Editing a minibinder against a pyruvate carboxyltransferase domain-containing protein

The starting design is an 86-residue minibinder: GDELLDLILTMFPKIMNQAKSIKALMSSDKSSPSEVDEKKYEELLANFYASVDFLYELLDEMDDDDEEDKEIVNSIREKLAELLSQ

Its target is a pyruvate carboxyltransferase domain-containing protein from metagenomes, possibly just one domain of it: MVSKFRKSFVSTGALTGEPVTILVEYIEAKGFKGVSIESLEGEFDSPEEFEEAYKRTVENKADEPKDLIYNFLPMTLHTAQILKDTLNEAMSASGVA

Predicted starting complex, target first:
């Protein structure tokens, strides 16, 4: 299954100041369309590097020291639209365009 | 169809890895958990429950007649129930 859209970017964790890489992906199945947002602590320069790092976190044992905290948030297109509109409102309130 | 099952099979390992991150944060060898650690835990846990709910909704859409698909779906439901009991 090849996604029509996969894009990653490196950001900074708001609480820690450490790098966090975010992957946004369009997901589609019969009768379903959505967006997933994934994050992984660390700096990964591409969706491919993100995926390789992700695979390492899957293969590592739970008792291994892991600094790569993984988060996953899937949503429908409806929820994604609400999030987009809500973010626009928040940015307008702060004076950021 | 097979597209929905493929999505479910892709999402389930992601949710397992998300749970693994929560467990790793909980078993941190910190003598004094910080406010940052507590907020990270709360955020991860909230997103985990949302992801599980989403997967349950996809599983509910998989109400088909294929015996092989039914067995896979039931296996995933059992694993999710076990995961949530932790």
């Amino acid at each position: 299954m090849v996604s029509k859209f996969r894009k990653s970017f490196v950001s900074t964790g708001a609480l820690t100041g450490e790098p966090v890489t975010i992957l946004v992906e369009y997901i589609e199945a019969k009768g379903f369309k959505g967006v997933s947002i994934e994050s992984l602590e660390g700096e990964f320069d591409s969706p491919e590097e993100f995926e390789e790092a992700y695979k390492r976190t899957v293969e590592n044992k739970a008792d291994e020291p892991k600094d790569l905290i993984y988060n996953f948030l899937p949503m429908t297109l409806h929820t994604a639209q609400i999030l987009k509109d809500t973010l626009n409102e928040a940015m307008s309130a702060s004076g950021v365009a | 169809g097979d597209e929905l099952l493929d999505l479910i099979l892709t999402m389930f390992p992601k949710i397992m890895n998300q749970a693994k991150s929560i467990k790793a944060l909980m078993s941190s060898d910190k003598s004094s958990p910080s406010e940052v650690d507590e907020k990270k835990y709360e955020e991860l846990l909230a997103n985990f429950y949302a992801s599980v709910d989403f997967l349950y909704e996809l599983l509910d859409e998989m109400d088909d007649d294929d015996e092989e698909d039914k067995e896979i779906v039931n296996s995933i439901r059992e694993k999710l129930a076990e995961l949530l009991s932790q």

The binder's first helix runs from target Ala29 and Phe32 past the strand spanning Ile69 to Phe72. Its second helix meets the same strand and reaches target Leu15. All structures and binding outcomes here are computed, and none has been checked by experiment. Each variant is made from the best design so far, called the reference. Edits name binder residues, and the partners they touch belong to the target.

K14M/N17P alters the first helix, where Lys14 forms a salt bridge with target Glu38 and Asn17 hydrogen-bonds to Thr57. Would this variant bind more weakly than the starting design, or more strongly? Far more weakly, the prediction says. No reliable pose emerges. Methionine cannot pair with a charge and proline disrupts helices, so either could be responsible.

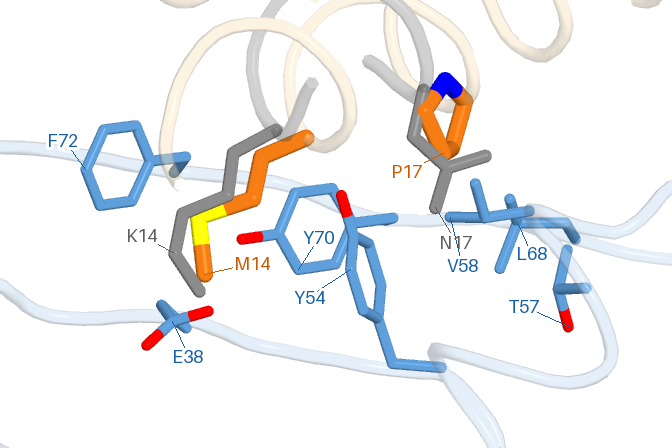
K14M/N17P near target Glu38, Tyr54 and Thr57, with old side chains gray, new ones orange and target residues blue. Only one of the repeated predictions is pictured each time, with dashes for its possible hydrogen bonds; the text follows the consensus of the predictions, so the two can differ.

E3K/I15V changes Glu3, which touches target Ala29 and the Lys30 backbone, and Ile15, which rests on Phe72. Variant and reference bind about equally: true or false? True, as modelled. Lys3 only grazes Ala29, while Val15 still reaches Phe72. A new backbone hydrogen bond from binder Asp2 to Lys30 may offset the one lost.

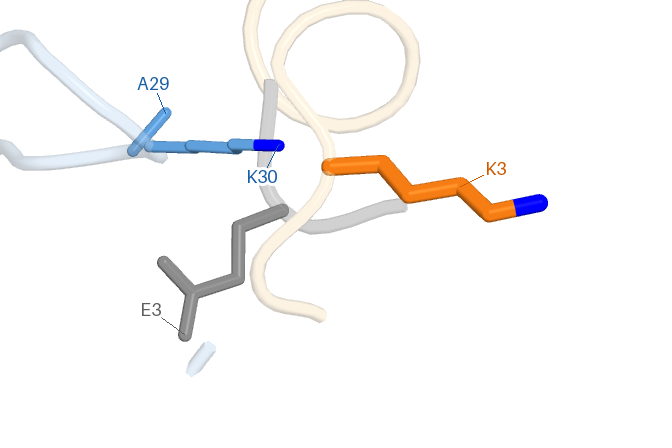
E3K beside target Ala29 and Lys30.

P13Q/S28R replaces Pro13, which brushes target Tyr54, and Ser28, which has no lasting partner. What happens to binding? It is predicted to rise, and this variant becomes the reference. Gln13 hydrogen-bonds to the Val58 backbone, while Arg28 pairs with Glu41 and lies against Ile69. These contacts may help, as may removing a proline from the helix.

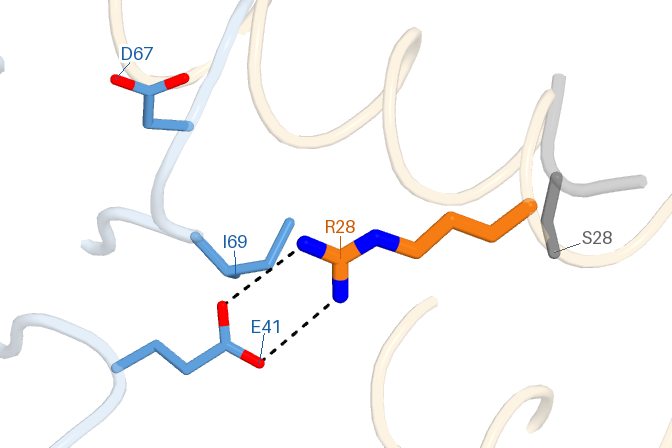
S28R with target Glu41, Asp67 and Ile69.

L4M/N17A/K20R/K40R changes Leu4, initially against target Ala29, along with Asn17, Lys20 and Lys40, which now engage the Val58 backbone, the Lys61 backbone and Glu18, respectively. Would binding be weaker or stronger? Stronger, by prediction, and all these edits carry forward. Met4 meets Phe32, Ala17 meets Tyr70, Arg20 bonds to the Thr57 backbone, and Arg40 lies on Leu15 and Thr16. Packing against aromatic rings and alanine's preference for helices may contribute, but no edit can be singled out.

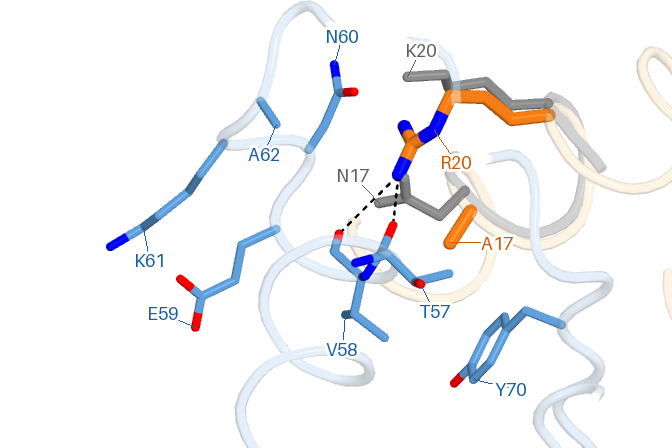
N17A/K20R among target Thr57, Val58, Asn60 and Tyr70.

G1L/Q13E replaces Gly1, which skims target Lys30, and Gln13, now against Val58 and Glu59. Binding stays about equal: true or false? False; it is predicted to weaken. Leu1 finds no steady partner, and Glu13 keeps only Val58. Repulsion from Glu59 is plausible, though Leu1 may also cost something.

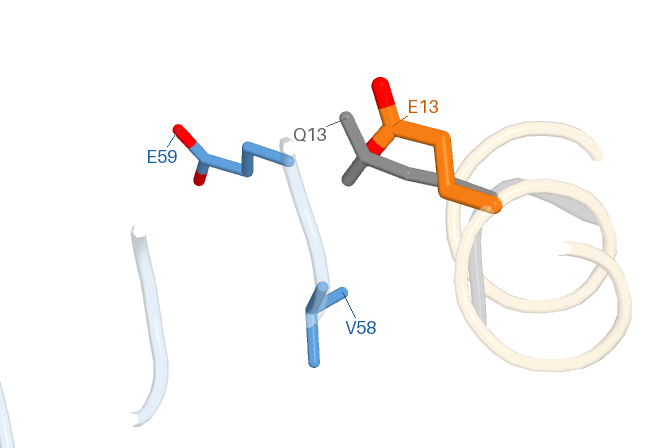
Q13E beside target Val58 and Glu59.

L7F/K14P changes Leu7, nestled against target Ile27, Ala29 and Phe32, and Lys14, now paired with Glu25 and Glu38. What happens to binding? It falls sharply in the model. Phe7 keeps leucine's partners and adds Met1, but Pro14 loses the salt bridges and probably strains the helix.

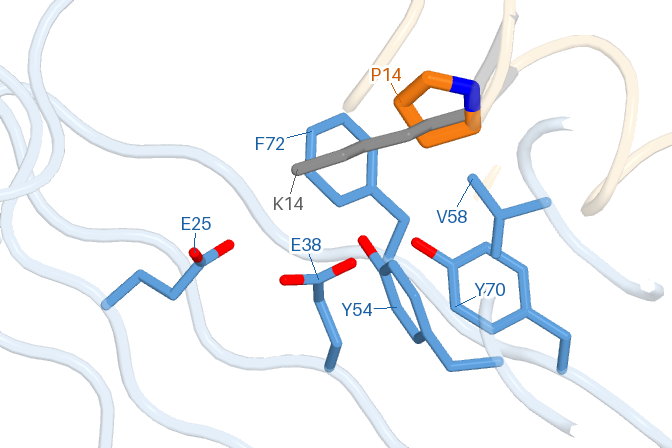
K14P with target Glu25, Glu38, Tyr70 and Phe72.

In M4R/K14L/E43D/N47Q, the outgoing Met4 touches target Phe32, Lys14 pairs with Glu25 and Glu38, Glu43 grazes Leu15, and Asn47 meets Asn71. Would the variant bind more weakly or more strongly? Much more weakly, by prediction. It has no dependable placement, but removing a charge beside acidic residues and adding one beside Phe32 could both hurt.

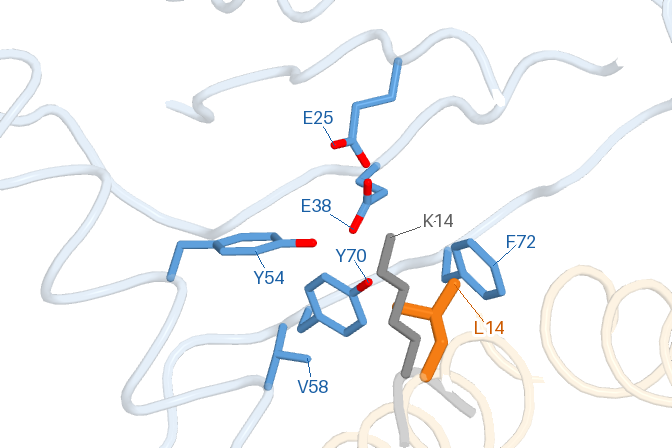
K14L laid onto the reference's pose, near target Glu25, Glu38 and Phe72.

L7I/S51F changes Leu7, on the patch around target Phe32, and Ser51, which hydrogen-bonds to the Phe72 backbone. Variant and reference bind about equally: true or false? False; computed binding is far worse. Ile7 retains the patch, but Phe51 cannot make the bond, and binder Ile15 and Gln18 stop packing against Phe72. The bulky ring may push the binder off this strand.

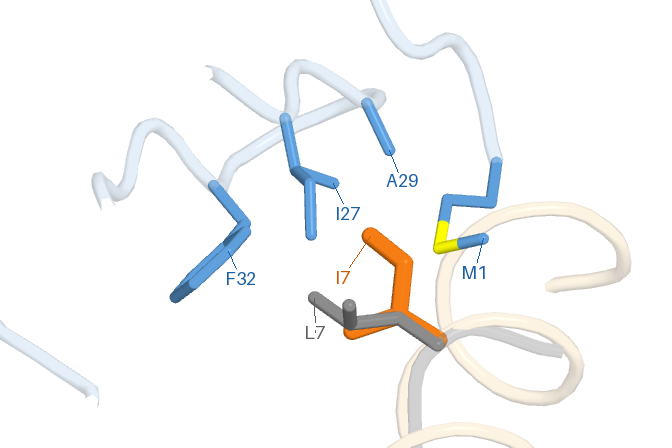
L7I among target Met1, Ile27, Ala29 and Phe32.

G1L/K39I replaces Gly1, lightly touching target Lys30, and Lys39, which leans on Leu15. What happens to binding? It is expected to drop. Ile39 keeps Leu15 and Leu1 has no stable contact, so the interface offers little explanation.

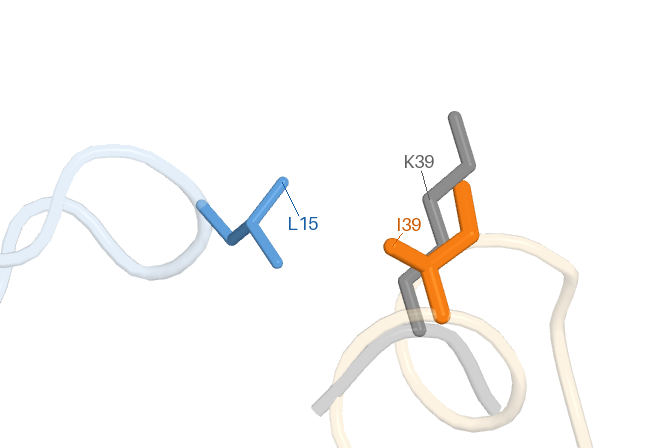
K39I beside target Leu15.

S21N/R40Y changes Ser21, which sits against target Ile69 and Tyr70 and bonds to the latter's backbone, and Arg40, on Leu15 and Thr16. Would binding be weaker or stronger? Far weaker, as modelled. Asn21 keeps the bond but loses the Tyr70 packing, Tyr40 moves to Ile69, and binder Arg28 loses Glu41 and Ile69. Crowding around Ile69 may be the cause.

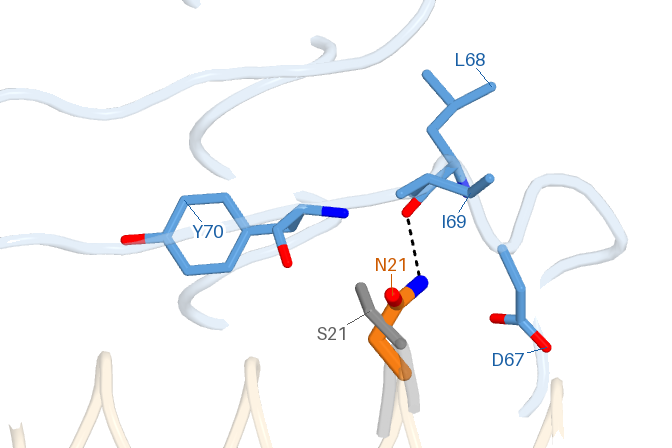
S21N with target Asp67, Leu68, Ile69 and Tyr70.

K14E/Q18H replaces Lys14, the partner of target Glu25 and Glu38, and Gln18, which hydrogen-bonds to Asn71 and the Phe72 backbone. Binding stays about equal: true or false? False; a large loss is predicted. His18 keeps the backbone bond but not the one to Asn71, and Glu14 sits close to Glu38. Repulsion probably compounds the loss of the salt bridges.

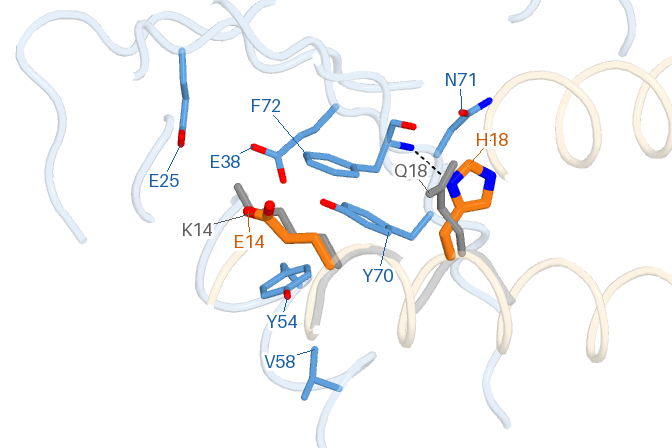
K14E/Q18H near target Glu25, Glu38, Asn71 and Phe72.

R28Y/K39E changes Arg28, which engages target Glu41, Asp67 and Ile69, and Lys39, on Leu15. What happens to binding? It is predicted to stay about level. Tyr28 makes no lasting contact, while Glu39 still touches Leu15. This suggests that the Arg28 contacts are dispensable here.

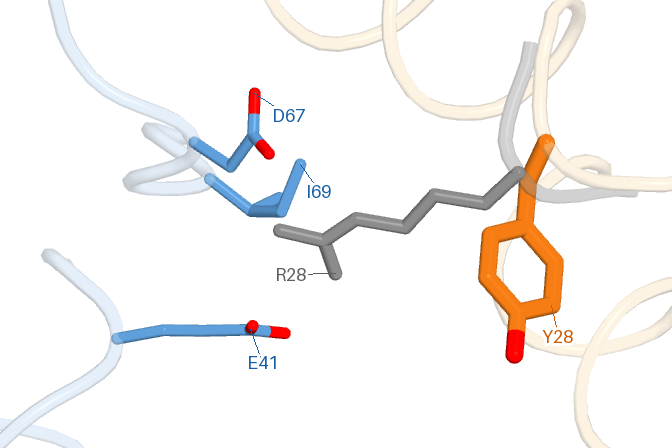
R28Y with target Glu41, Asp67 and Ile69.

S21D/R40A replaces Ser21, bonded to the target's Tyr70 backbone, and Arg40, against Leu15 and Thr16. Would this variant bind more weakly or more strongly? Far more weakly, the model suggests, with no trustworthy pose. Aspartate's side chain cannot donate a hydrogen bond as serine's can, and alanine lacks arginine's reach; either might matter.

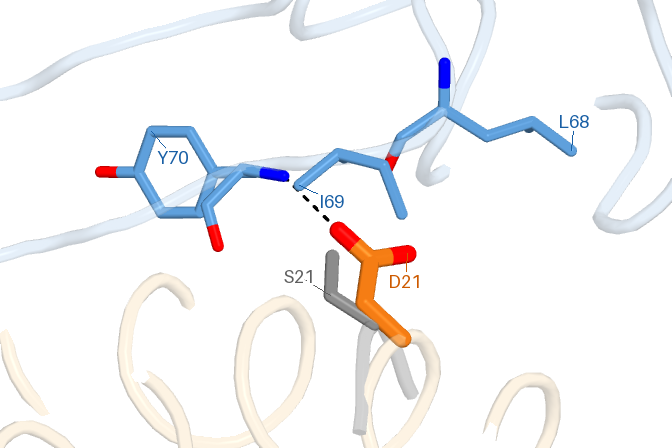
S21D near target Leu68, Ile69 and Tyr70.

M11F/I22V changes Met11, against target Ile27 and Phe72, and Ile22, which has no regular partner. Variant and reference bind about equally: true or false? False; predicted binding improves, and this variant becomes the reference. Phe11 keeps methionine's partners and adds Pro74, while Val22 stays out of contact. Binder Asp6 also gains a bond to the Met1 backbone. The ring plausibly fills this hydrophobic patch better, though neither edit is tested alone.

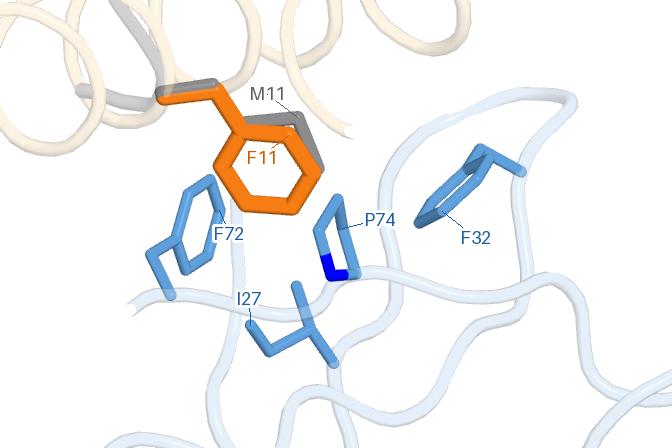
M11F among target Ile27, Phe32, Phe72 and Pro74.

A24I/K39I replaces Ala24, just brushing target Ile69, and Lys39, on Leu15. What happens to binding? It stays roughly put in the prediction. Ile24 reaches Asp67 and Ile69 and Ile39 keeps Leu15, but binder Arg40 loses Leu15. Gains and losses may cancel.

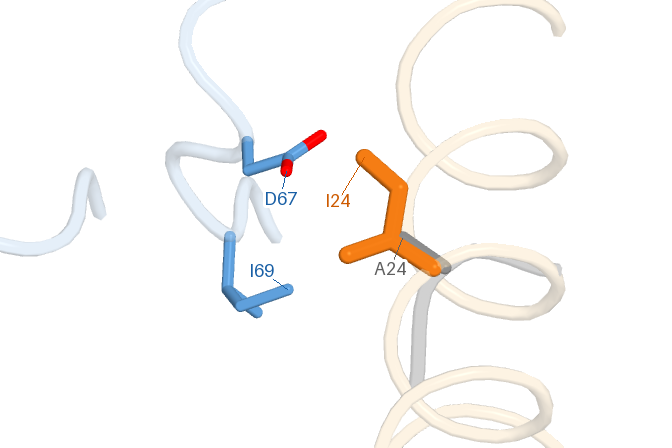
A24I beside target Asp67 and Ile69.

G1L/V36K changes Gly1, now without a steady partner, and Val36, which rests on target Leu15. Would binding be weaker or stronger? Much weaker, as computed. Leu1 remains unengaged and Lys36 only skims Leu15 and Thr16, suggesting that lysine suits this nonpolar spot poorly. Every variant containing G1L fares worse, however, so that edit may share the blame.

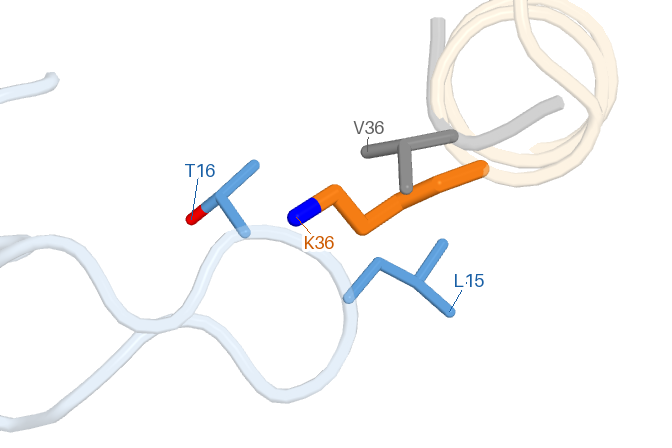
V36K beside target Leu15 and Thr16.

The best design, predicted to bind far better than the start, carries L4M/M11F/P13Q/N17A/K20R/I22V/S28R/K40R: GDEMLDLILTFFQKIMAQARSVKALMSRDKSSPSEVDEKRYEELLANFYASVDFLYELLDEMDDDDEEDKEIVNSIREKLAELLSQ

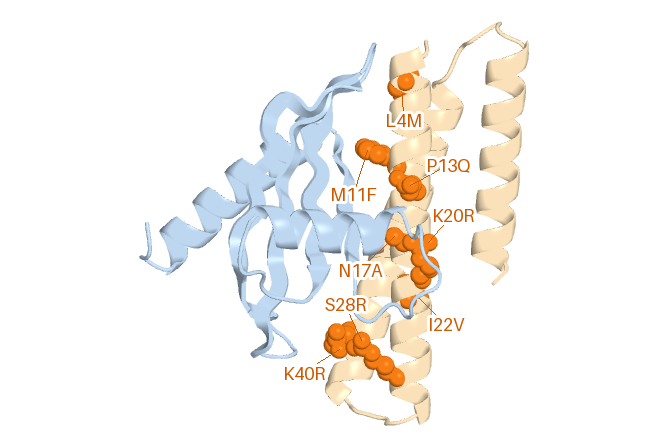
The final complex, with the target pale blue, the binder pale orange and side chains that differ from the start as orange spheres.

The predictions favor a binder that combines hydrophobic packing with hydrogen bonds along the target strand around Phe72. Nonpolar side chains at binder positions 4, 7, 11, 15 and 54 cover target Ile27, Phe32, Phe72 and Pro74, with an aromatic ring apparently welcome at 11. Position 14 appears to need a positive charge facing target Glu25 and Glu38. Binder Gln18 and the small Ser21 and Ser51 bond to the strand's backbone, while Val36 and Arg40 cover target Leu15. Binder positions 3, 24, 28 and 39 seem more tolerant.

Because the edits come in groups, these preferences remain inferences. Within that limit, the predictions argue against proline in the middle of the first helix, replacing Lys14, bulk or charge at 21, a large ring at 51, lysine at 36 and leucine at the binder's first position.